# Shaping a nanobody against CutA, swap by swap

The target was the bacterial divalent-cation tolerance protein CutA: MRDAFWVYVTAENEAEAKLIAKTVVEERLAACANLLGGIQSIYWWEGKVCEGEEVALVLKTSNARKTELIDRIKQLHSYDCPCIVCLPIADGNPGFLSWIAAETS

The starting nanobody was: QVQLQESGGGVVGPGGSLRLACAFSGRPFNKFKMAWFRQTPGEERDFVAAISNVTGLTSYGDFVEGRFTITRDNAKNTVNLQMNFLKPEDTADYYCAAIRIIMPSVFYIYWGQGTQVTVSS

Every structure and every effect on binding described here came from a computational prediction, not from a laboratory measurement.

## The binder loops around CutA's Ser78

The first design combined two swaps in the binder's variable loops, Asn53His in CDR2 and Ile101Leu in CDR3 (residues are numbered sequentially along each chain). Asn53 had no consistent contact with CutA. Ile101 rested against the target's Ser78 and Tyr79, and its backbone hydrogen-bonded to that of target Asp80.

In this variant, predicted binding was stronger than in the starting nanobody, and it became the incumbent, the design to build on and beat. Leu101 kept the contacts of isoleucine, while His53 lay against Ser78 and hydrogen-bonded to its backbone. That new bond plausibly helped, but this comparison could not divide the credit between the swaps.

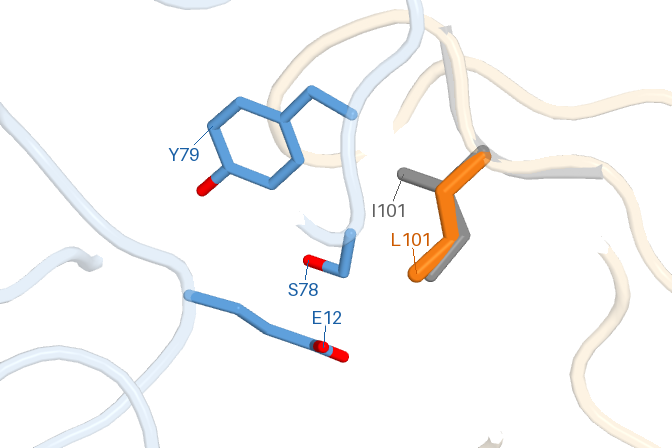
Ile101Leu beside target Glu12, Ser78 and Tyr79, with the old side chain in gray, the new one in orange and the target's residues in blue. These views use one predicted model apiece and draw its polar contacts as dashes; the discussion ignores those that don't recur across predictions.

Next came Ser52Asn, at a CDR2 serine that had no lasting contact with the target. The prediction classed it as strongly affinity-reducing, and it was dropped. The nanobody could no longer be placed on CutA with confidence, so there were no contacts to explain the loss.

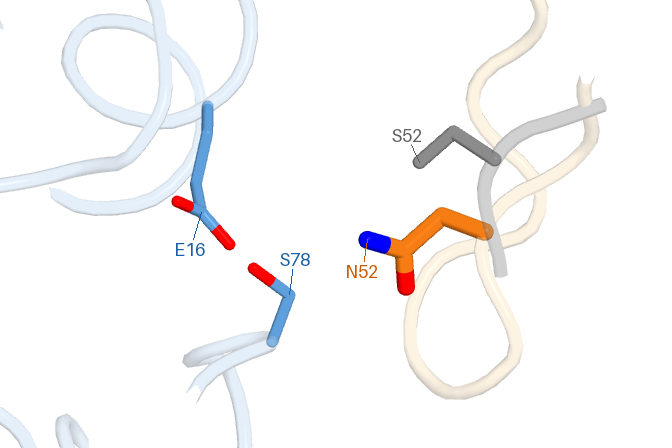
Ser52Asn, with target Glu16 and Ser78.

## The salt bridges to Asp80 and Glu12

Arg100Lys changed a CDR3 arginine that lay against target Asp80 and formed a salt bridge with it. Its predicted effect on binding was neutral, and the incumbent kept arginine. Lysine made both the packing contact and the salt bridge, suggesting that either long, positively charged side chain could serve this aspartate.

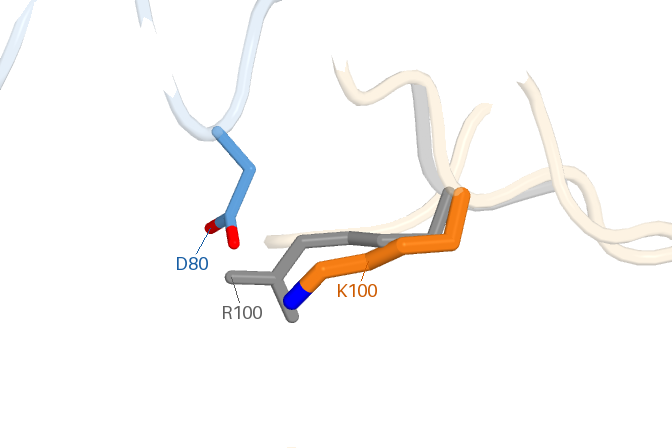
Arg100Lys next to target Asp80.

Lys33Arg made the opposite exchange in CDR1, where lysine formed a salt bridge with target Glu12. Computed binding was essentially unaltered, so Lys33 stayed. Arginine paired with the same glutamate, and its broader charged tip apparently offered nothing extra.

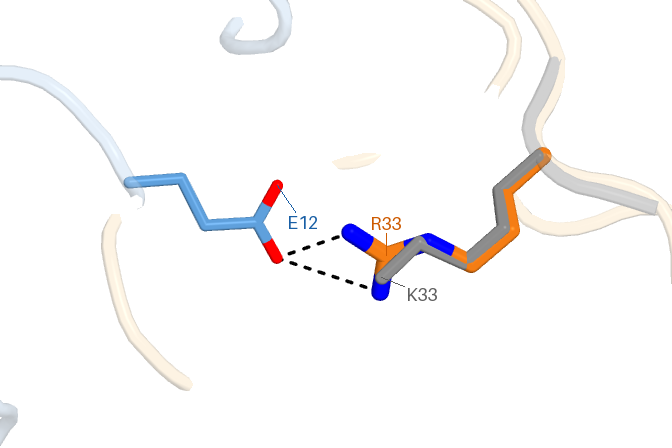
Lys33Arg next to target Glu12.

## Binder position 101 and the Ser78 to Asp80 stretch

Leu101Gly removed the binder side chain that sat against target Ser78 and Tyr79, at a residue whose backbone bonded to Asp80. The glycine variant was predicted to bind more weakly than the incumbent and was set aside. No reliable arrangement of the complex emerged. Glycine offers little packing surface and makes a loop more flexible, and either could have contributed.

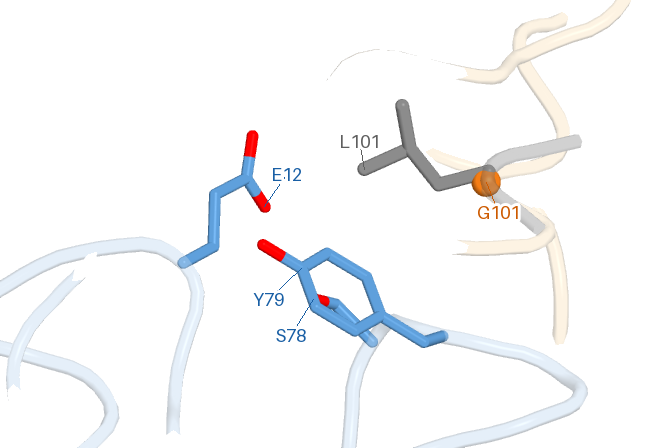
Leu101Gly, shown with target Glu12, Ser78 and Tyr79.

Leu101Tyr replaced the same leucine, beside Ser78 and Tyr79, with an aromatic residue. It was classed as affinity-reducing in the prediction, and leucine remained. Again the binder's placement was uncertain. Taken with glycine, this suggested a site that needed a particular shape, which a broad, rigid ring may not have matched.

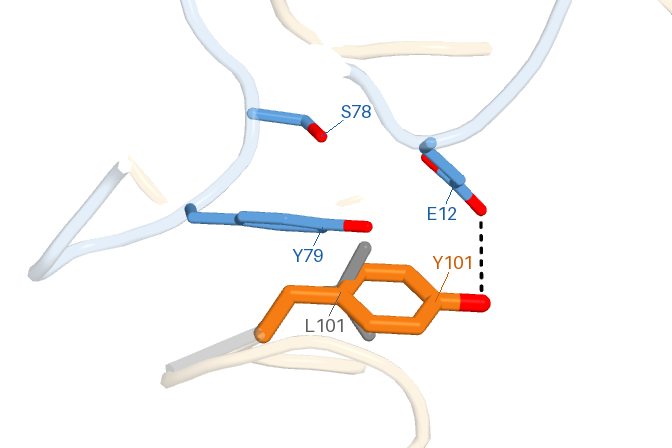
Leu101Tyr, shown with target Glu12, Ser78 and Tyr79.

The next design paired Thr55Asp with Leu101Val. In the incumbent, CDR2's Thr55 touched Ala15 and Glu16 on a target helix, while Leu101 lay along the Ser78 to Asp80 stretch. The predicted effect on binding was unfavorable, and neither swap was kept. The complex was too uncertain for contacts to be read. Aspartate might have been repelled by Glu16, or valine might have lacked leucine's reach, but the two effects could not be separated.

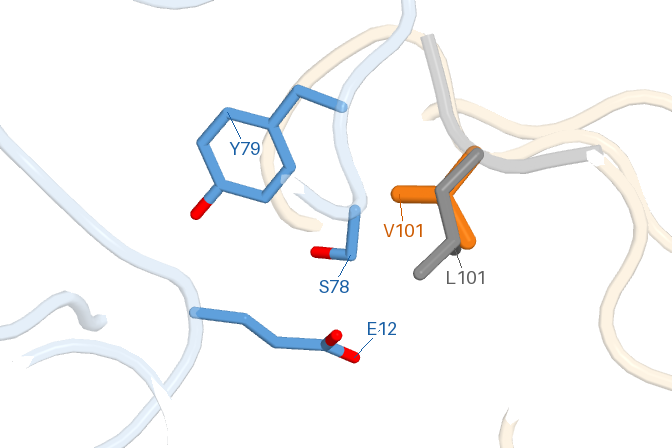
The Leu101Val swap of this pair, with target Glu12, Ser78 and Tyr79.

## CDR3 at Tyr43, and CDR2 by the helices

Pro104Ala altered a CDR3 proline that nestled among target Tyr43, Glu54 and Tyr79, with a hydrogen bond from its backbone to Tyr43. Computed binding was far tighter, and this design became the incumbent.

Ala104 still touched Tyr43, but its backbone now bonded to Tyr79. Contacts changed around it too: binder Leu101 reached target Glu12, binder Met103 met Cys81, and binder Ser105 settled against Tyr43. In exchange, the binder's Val54 lost its packing with Ser78, Ile102 its packing with Asp80, and Ser105 its bond to the backbone of Glu51. Proline restricts backbone geometry and has no amide hydrogen to donate, so removing it probably let the loop seat itself differently and form the bond to Tyr79.

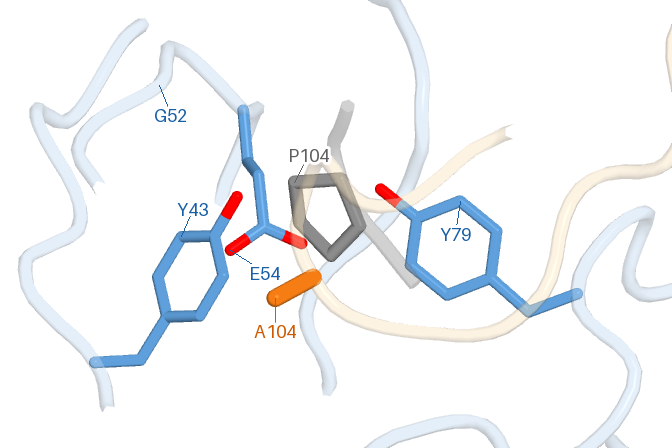
Pro104Ala among target Tyr43, Gly52, Glu54 and Tyr79.

Ser52Asn was then tried on the new incumbent, in which the binder's Ser52 still had no regular partner. This variant's modelled binding was weaker, and serine stayed. Asparagine only grazed target Glu12, Glu16 and Ser78. Such faint contacts gave no clear reason for the decline.

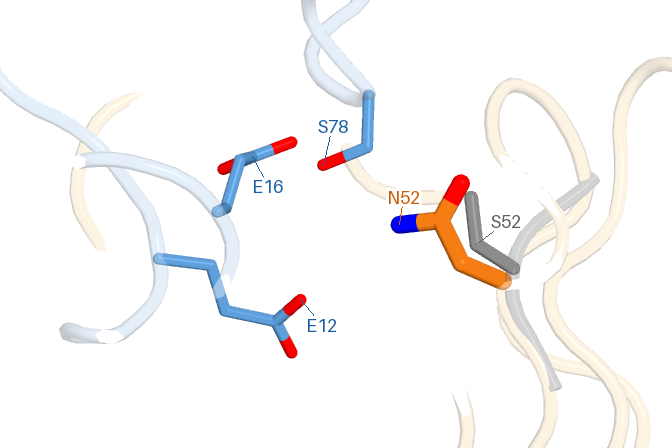
Ser52Asn, with target Glu12, Glu16 and Ser78.

Ser105Arg replaced a small CDR3 residue that touched target Tyr43 and Gly52 and hydrogen-bonded to the backbone of Glu53. The prediction put it in the affinity-reducing class, and it was not carried forward. Arg105 still touched Gly52 and bonded to Tyr43 through its own backbone, but the Glu53 bond was gone. Elsewhere, binder Ile102 regained its packing with Asp80, while Leu101 lost Glu12. A short hydroxyl side chain probably fitted against this target strand more easily than a long, charged one.

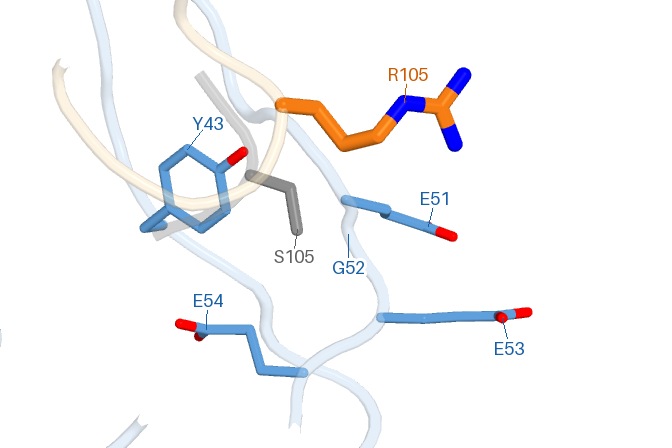
Ser105Arg beside target Tyr43 and the stretch from Glu51 to Glu54.

Thr55Met lengthened a CDR2 side chain that by now rested on the target's Leu19. The computed verdict on binding was unfavorable, leaving threonine in place. Methionine touched both Leu19 and Leu76 of CutA, while binder Ser105 lost its packing with Tyr43. The larger residue may have nudged the nanobody at the expense of CDR3, a reminder that added hydrophobic contact need not improve the interface as a whole.

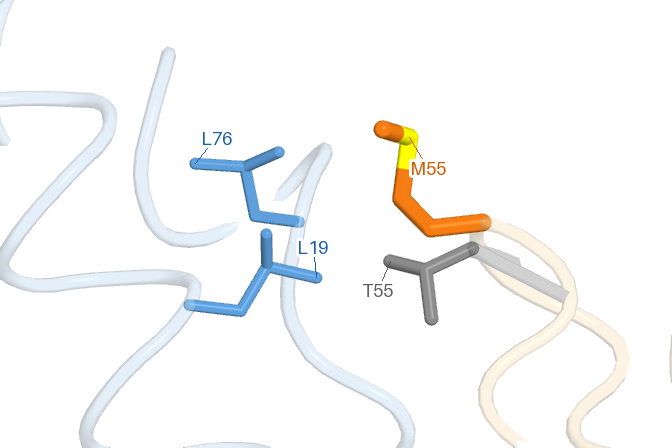
Thr55Met, with target Leu19 and Leu76.

## CDR3 between Tyr79 and Glu54

Leu101Gly and Ser105Gly were tried together. The binder's leucine touched target Glu12, Ser78 and Tyr79, and its serine touched Tyr43 and Gly52 while bonding to the backbone of Glu53. The computation gave far weaker binding, and the incumbent stood.

Gly101 retained only the backbone bond to Asp80, and Gly105 merely brushed Tyr43, Glu54 and Tyr79. The backbone of binder Ala104 switched its hydrogen bond from Tyr79 to Tyr43, and binder Phe107 picked up a contact with Glu12. Lost packing and a floppier loop were likely causes, though the share of each swap was unknown.

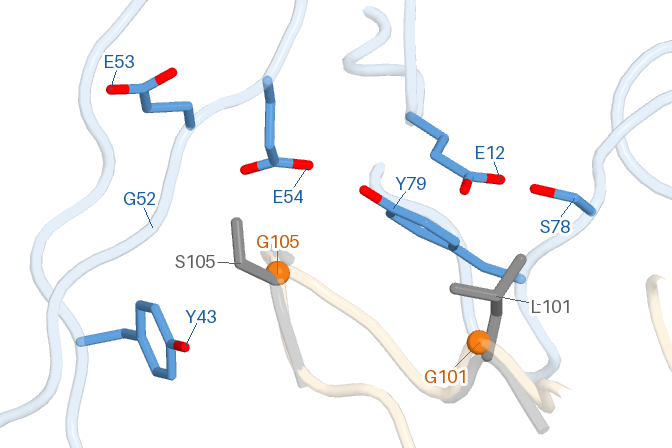
Leu101Gly and Ser105Gly, with target residues including Glu12, Tyr43, Gly52, Ser78 and Tyr79.

Ala104Glu introduced a negative charge where the binder's alanine touched target Tyr43 and bonded through its backbone to Tyr79. The glutamate variant was predicted to bind more strongly and took over as the incumbent.

Glu104 preserved both interactions, and neighboring Ser105 traded its bond to the Glu53 backbone for one to Tyr43. The new carboxylate also sat close to target Glu54, where like charges would ordinarily repel. A longer side chain against Tyr43, or the rearranged serine bond, may have outweighed that cost, but the contacts did not fully explain the gain. Like alanine, glutamate left the backbone free of proline's constraints.

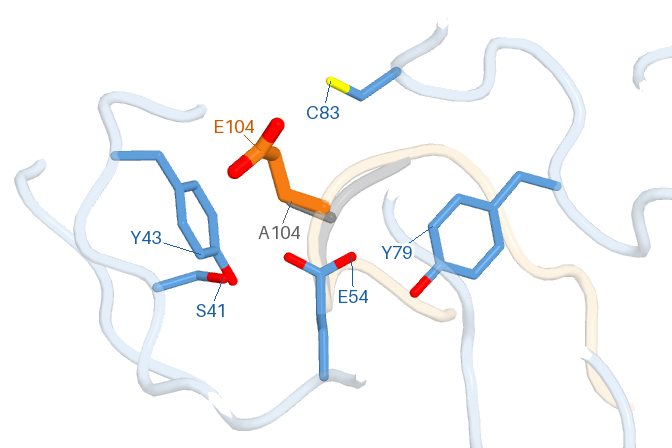
Ala104Glu among target Ser41, Tyr43, Glu54, Tyr79 and Cys83.

## From Glu12 to Trp45

Lys33Leu put a hydrophobic residue in place of the CDR1 lysine that paired with target Glu12. It was predicted to be strongly affinity-reducing and was discarded. No trustworthy binding position was found. Since arginine had been tolerated here, the simplest reading was that the interface depended on a positive charge facing Glu12.

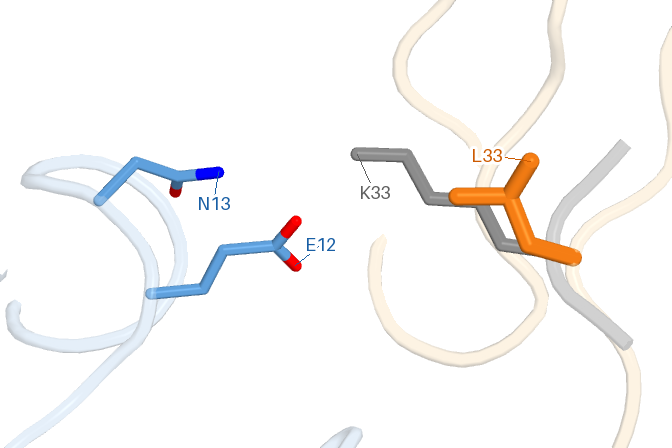
Lys33Leu, with target Glu12 and Asn13.

Phe107Tyr added a hydroxyl to a CDR3 ring that made no persistent contact with CutA. The call on predicted binding was neutral, and phenylalanine was retained. Tyrosine found no stable partner either, which probably explained why it mattered so little.

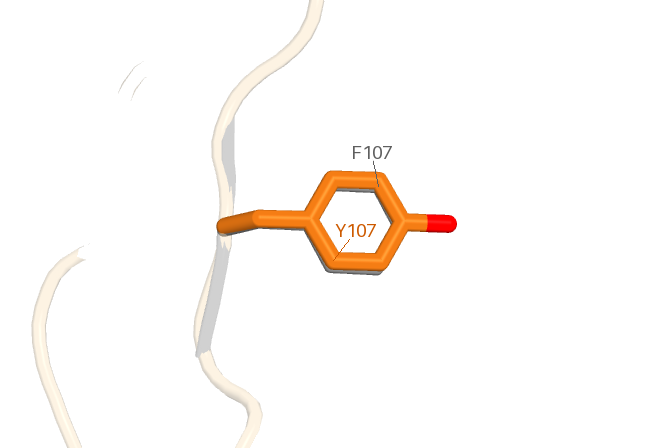
Phe107Tyr, with no target residue near enough to be drawn.

Val106Ala trimmed a CDR3 side chain that leaned on the target's Tyr43 and Trp45. Computed binding was about the same, so the incumbent kept valine. Alanine still touched both aromatic residues and added a hydrogen bond from its backbone to Tyr43. Binder Lys33 gained packing with Glu12, while binder Tyr108 lost its hydrogen bond to Trp45 but came to rest against Trp45 and Glu46. These adjustments may have made up for the smaller side chain.

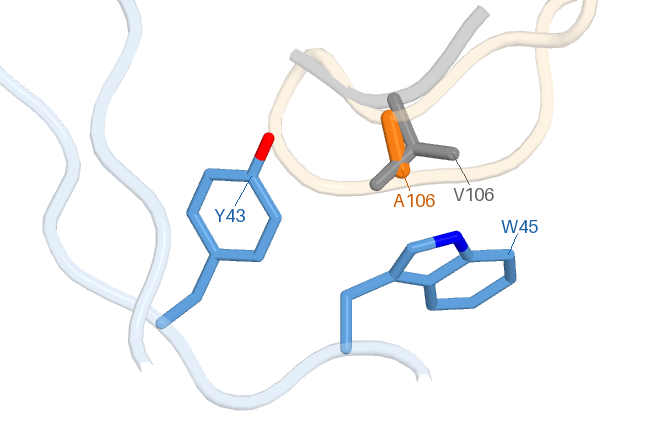
Val106Ala against target Tyr43 and Trp45.

## Ser78 and its surroundings

Leu101Ile restored the binder's original residue where leucine touched target Glu12, Ser78 and Tyr79 and bonded to the backbone of Asp80. In this variant, expected binding was far weaker than in the incumbent, and leucine stayed.

Isoleucine kept all those interactions except the contact with Glu12. The two residues are the same size, but isoleucine branches right next to the backbone, which may have limited its reach or strained the loop. This swap isolated leucine's value in the current design and hinted that it had also contributed when first introduced with His53.

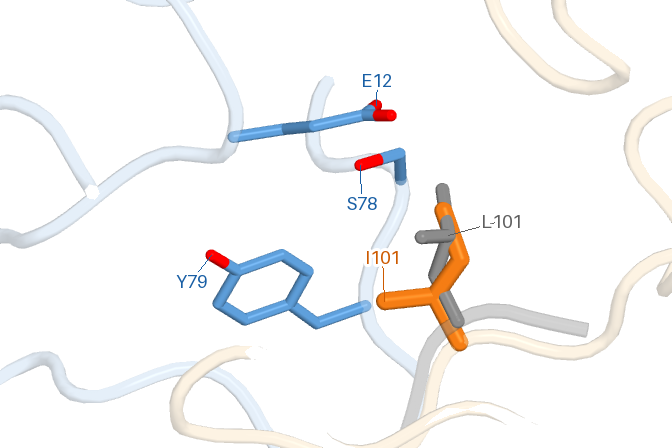
Leu101Ile beside target Glu12, Ser78 and Tyr79.

His53Ser and Val54Leu changed adjacent CDR2 residues. Histidine lay against target Ser78 and hydrogen-bonded to its backbone, and valine touched target Leu76. The pair was classed as strongly affinity-reducing in the prediction, and neither was adopted. Ser53 had no dependable contact, while Leu54 left Leu76 and only skimmed Gln75 and His77. CDR2 seemed to have lost its hold on this patch, although either swap could have been responsible.

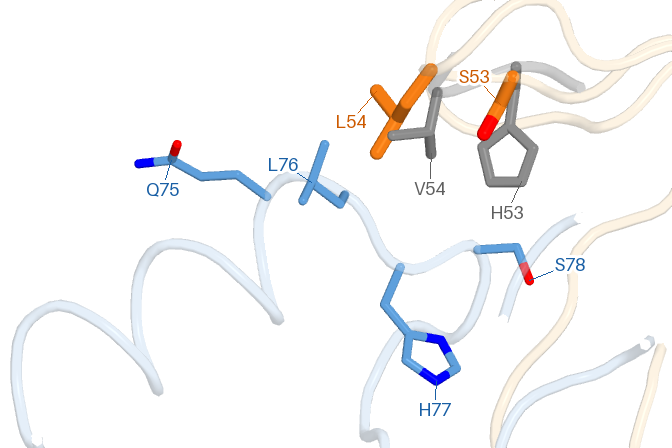
His53Ser and Val54Leu, with target Gln75, Leu76, His77 and Ser78.

Ser52Asn and Phe107Tyr were also combined, at two binder positions without sustained target contacts. Their predicted effect on binding was neutral, and the incumbent was unchanged. Asn52 made only glancing contact with target Glu16 and Ser78, and Tyr107 remained unengaged. The earlier penalty for asparagine did not appear, so its cost seemed to depend on the rest of the binder. The contacts did not reveal whether Glu104, Tyr107 or something else made the difference.

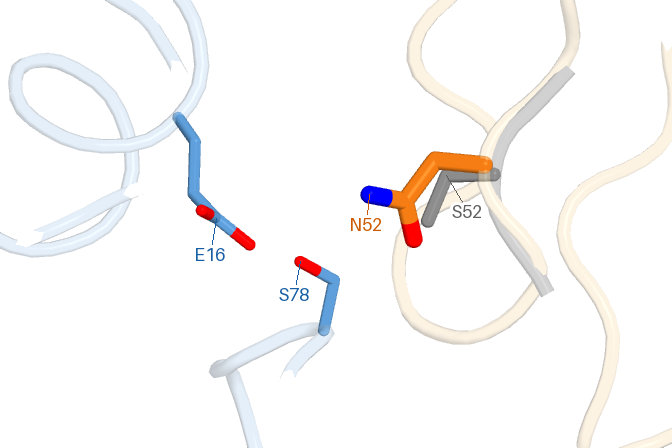
The Ser52Asn swap of this pair, with target Glu16 and Ser78.

## The whole interface

The best design overall carried Asn53His, Ile101Leu and Pro104Glu, the last reached by way of alanine. It was predicted to bind far better than the starting nanobody, with moderate confidence in the modelled interface.

Its sequence was: QVQLQESGGGVVGPGGSLRLACAFSGRPFNKFKMAWFRQTPGEERDFVAAISHVTGLTSYGDFVEGRFTITRDNAKNTVNLQMNFLKPEDTADYYCAAIRLIMESVFYIYWGQGTQVTVSS

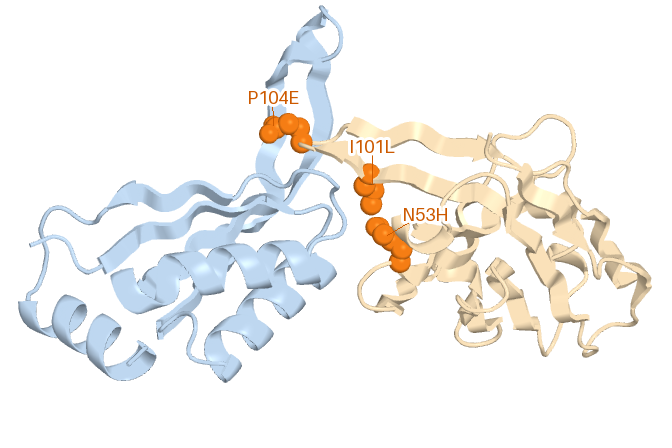
The final complex, with CutA in pale blue, the nanobody in pale orange and the side chains that differ from the start as orange spheres.

The predictions favored a binder whose CDR3 ran along CutA's Ser78 to Cys81 loop, with backbone hydrogen bonds from positions 101 and 102, and covered the target's Tyr43 and Trp45 with residues 102 to 106. Leucine was the preferred side chain at 101, ahead of glycine, tyrosine and even isoleucine. Position 104 did much better without proline, and glutamate was the best residue tried there. Small, polar serine suited 105, while 106 accepted valine or alanine and 107 accepted phenylalanine or tyrosine.

Around that core, the favored designs had positive charges at binder positions 33 and 100, facing target Glu12 and Asp80, and either lysine or arginine served. In CDR2 they had His53 against Ser78 and Val54 against Leu76, though neither was tested alone, along with a compact threonine at 55. The predictions argued against an uncharged leucine at 33, methionine at 55, arginine at 105 and stripping CDR3 side chains down to glycine at 101, alone or together with 105. Asparagine at 52 never brought a predicted gain and was best avoided too.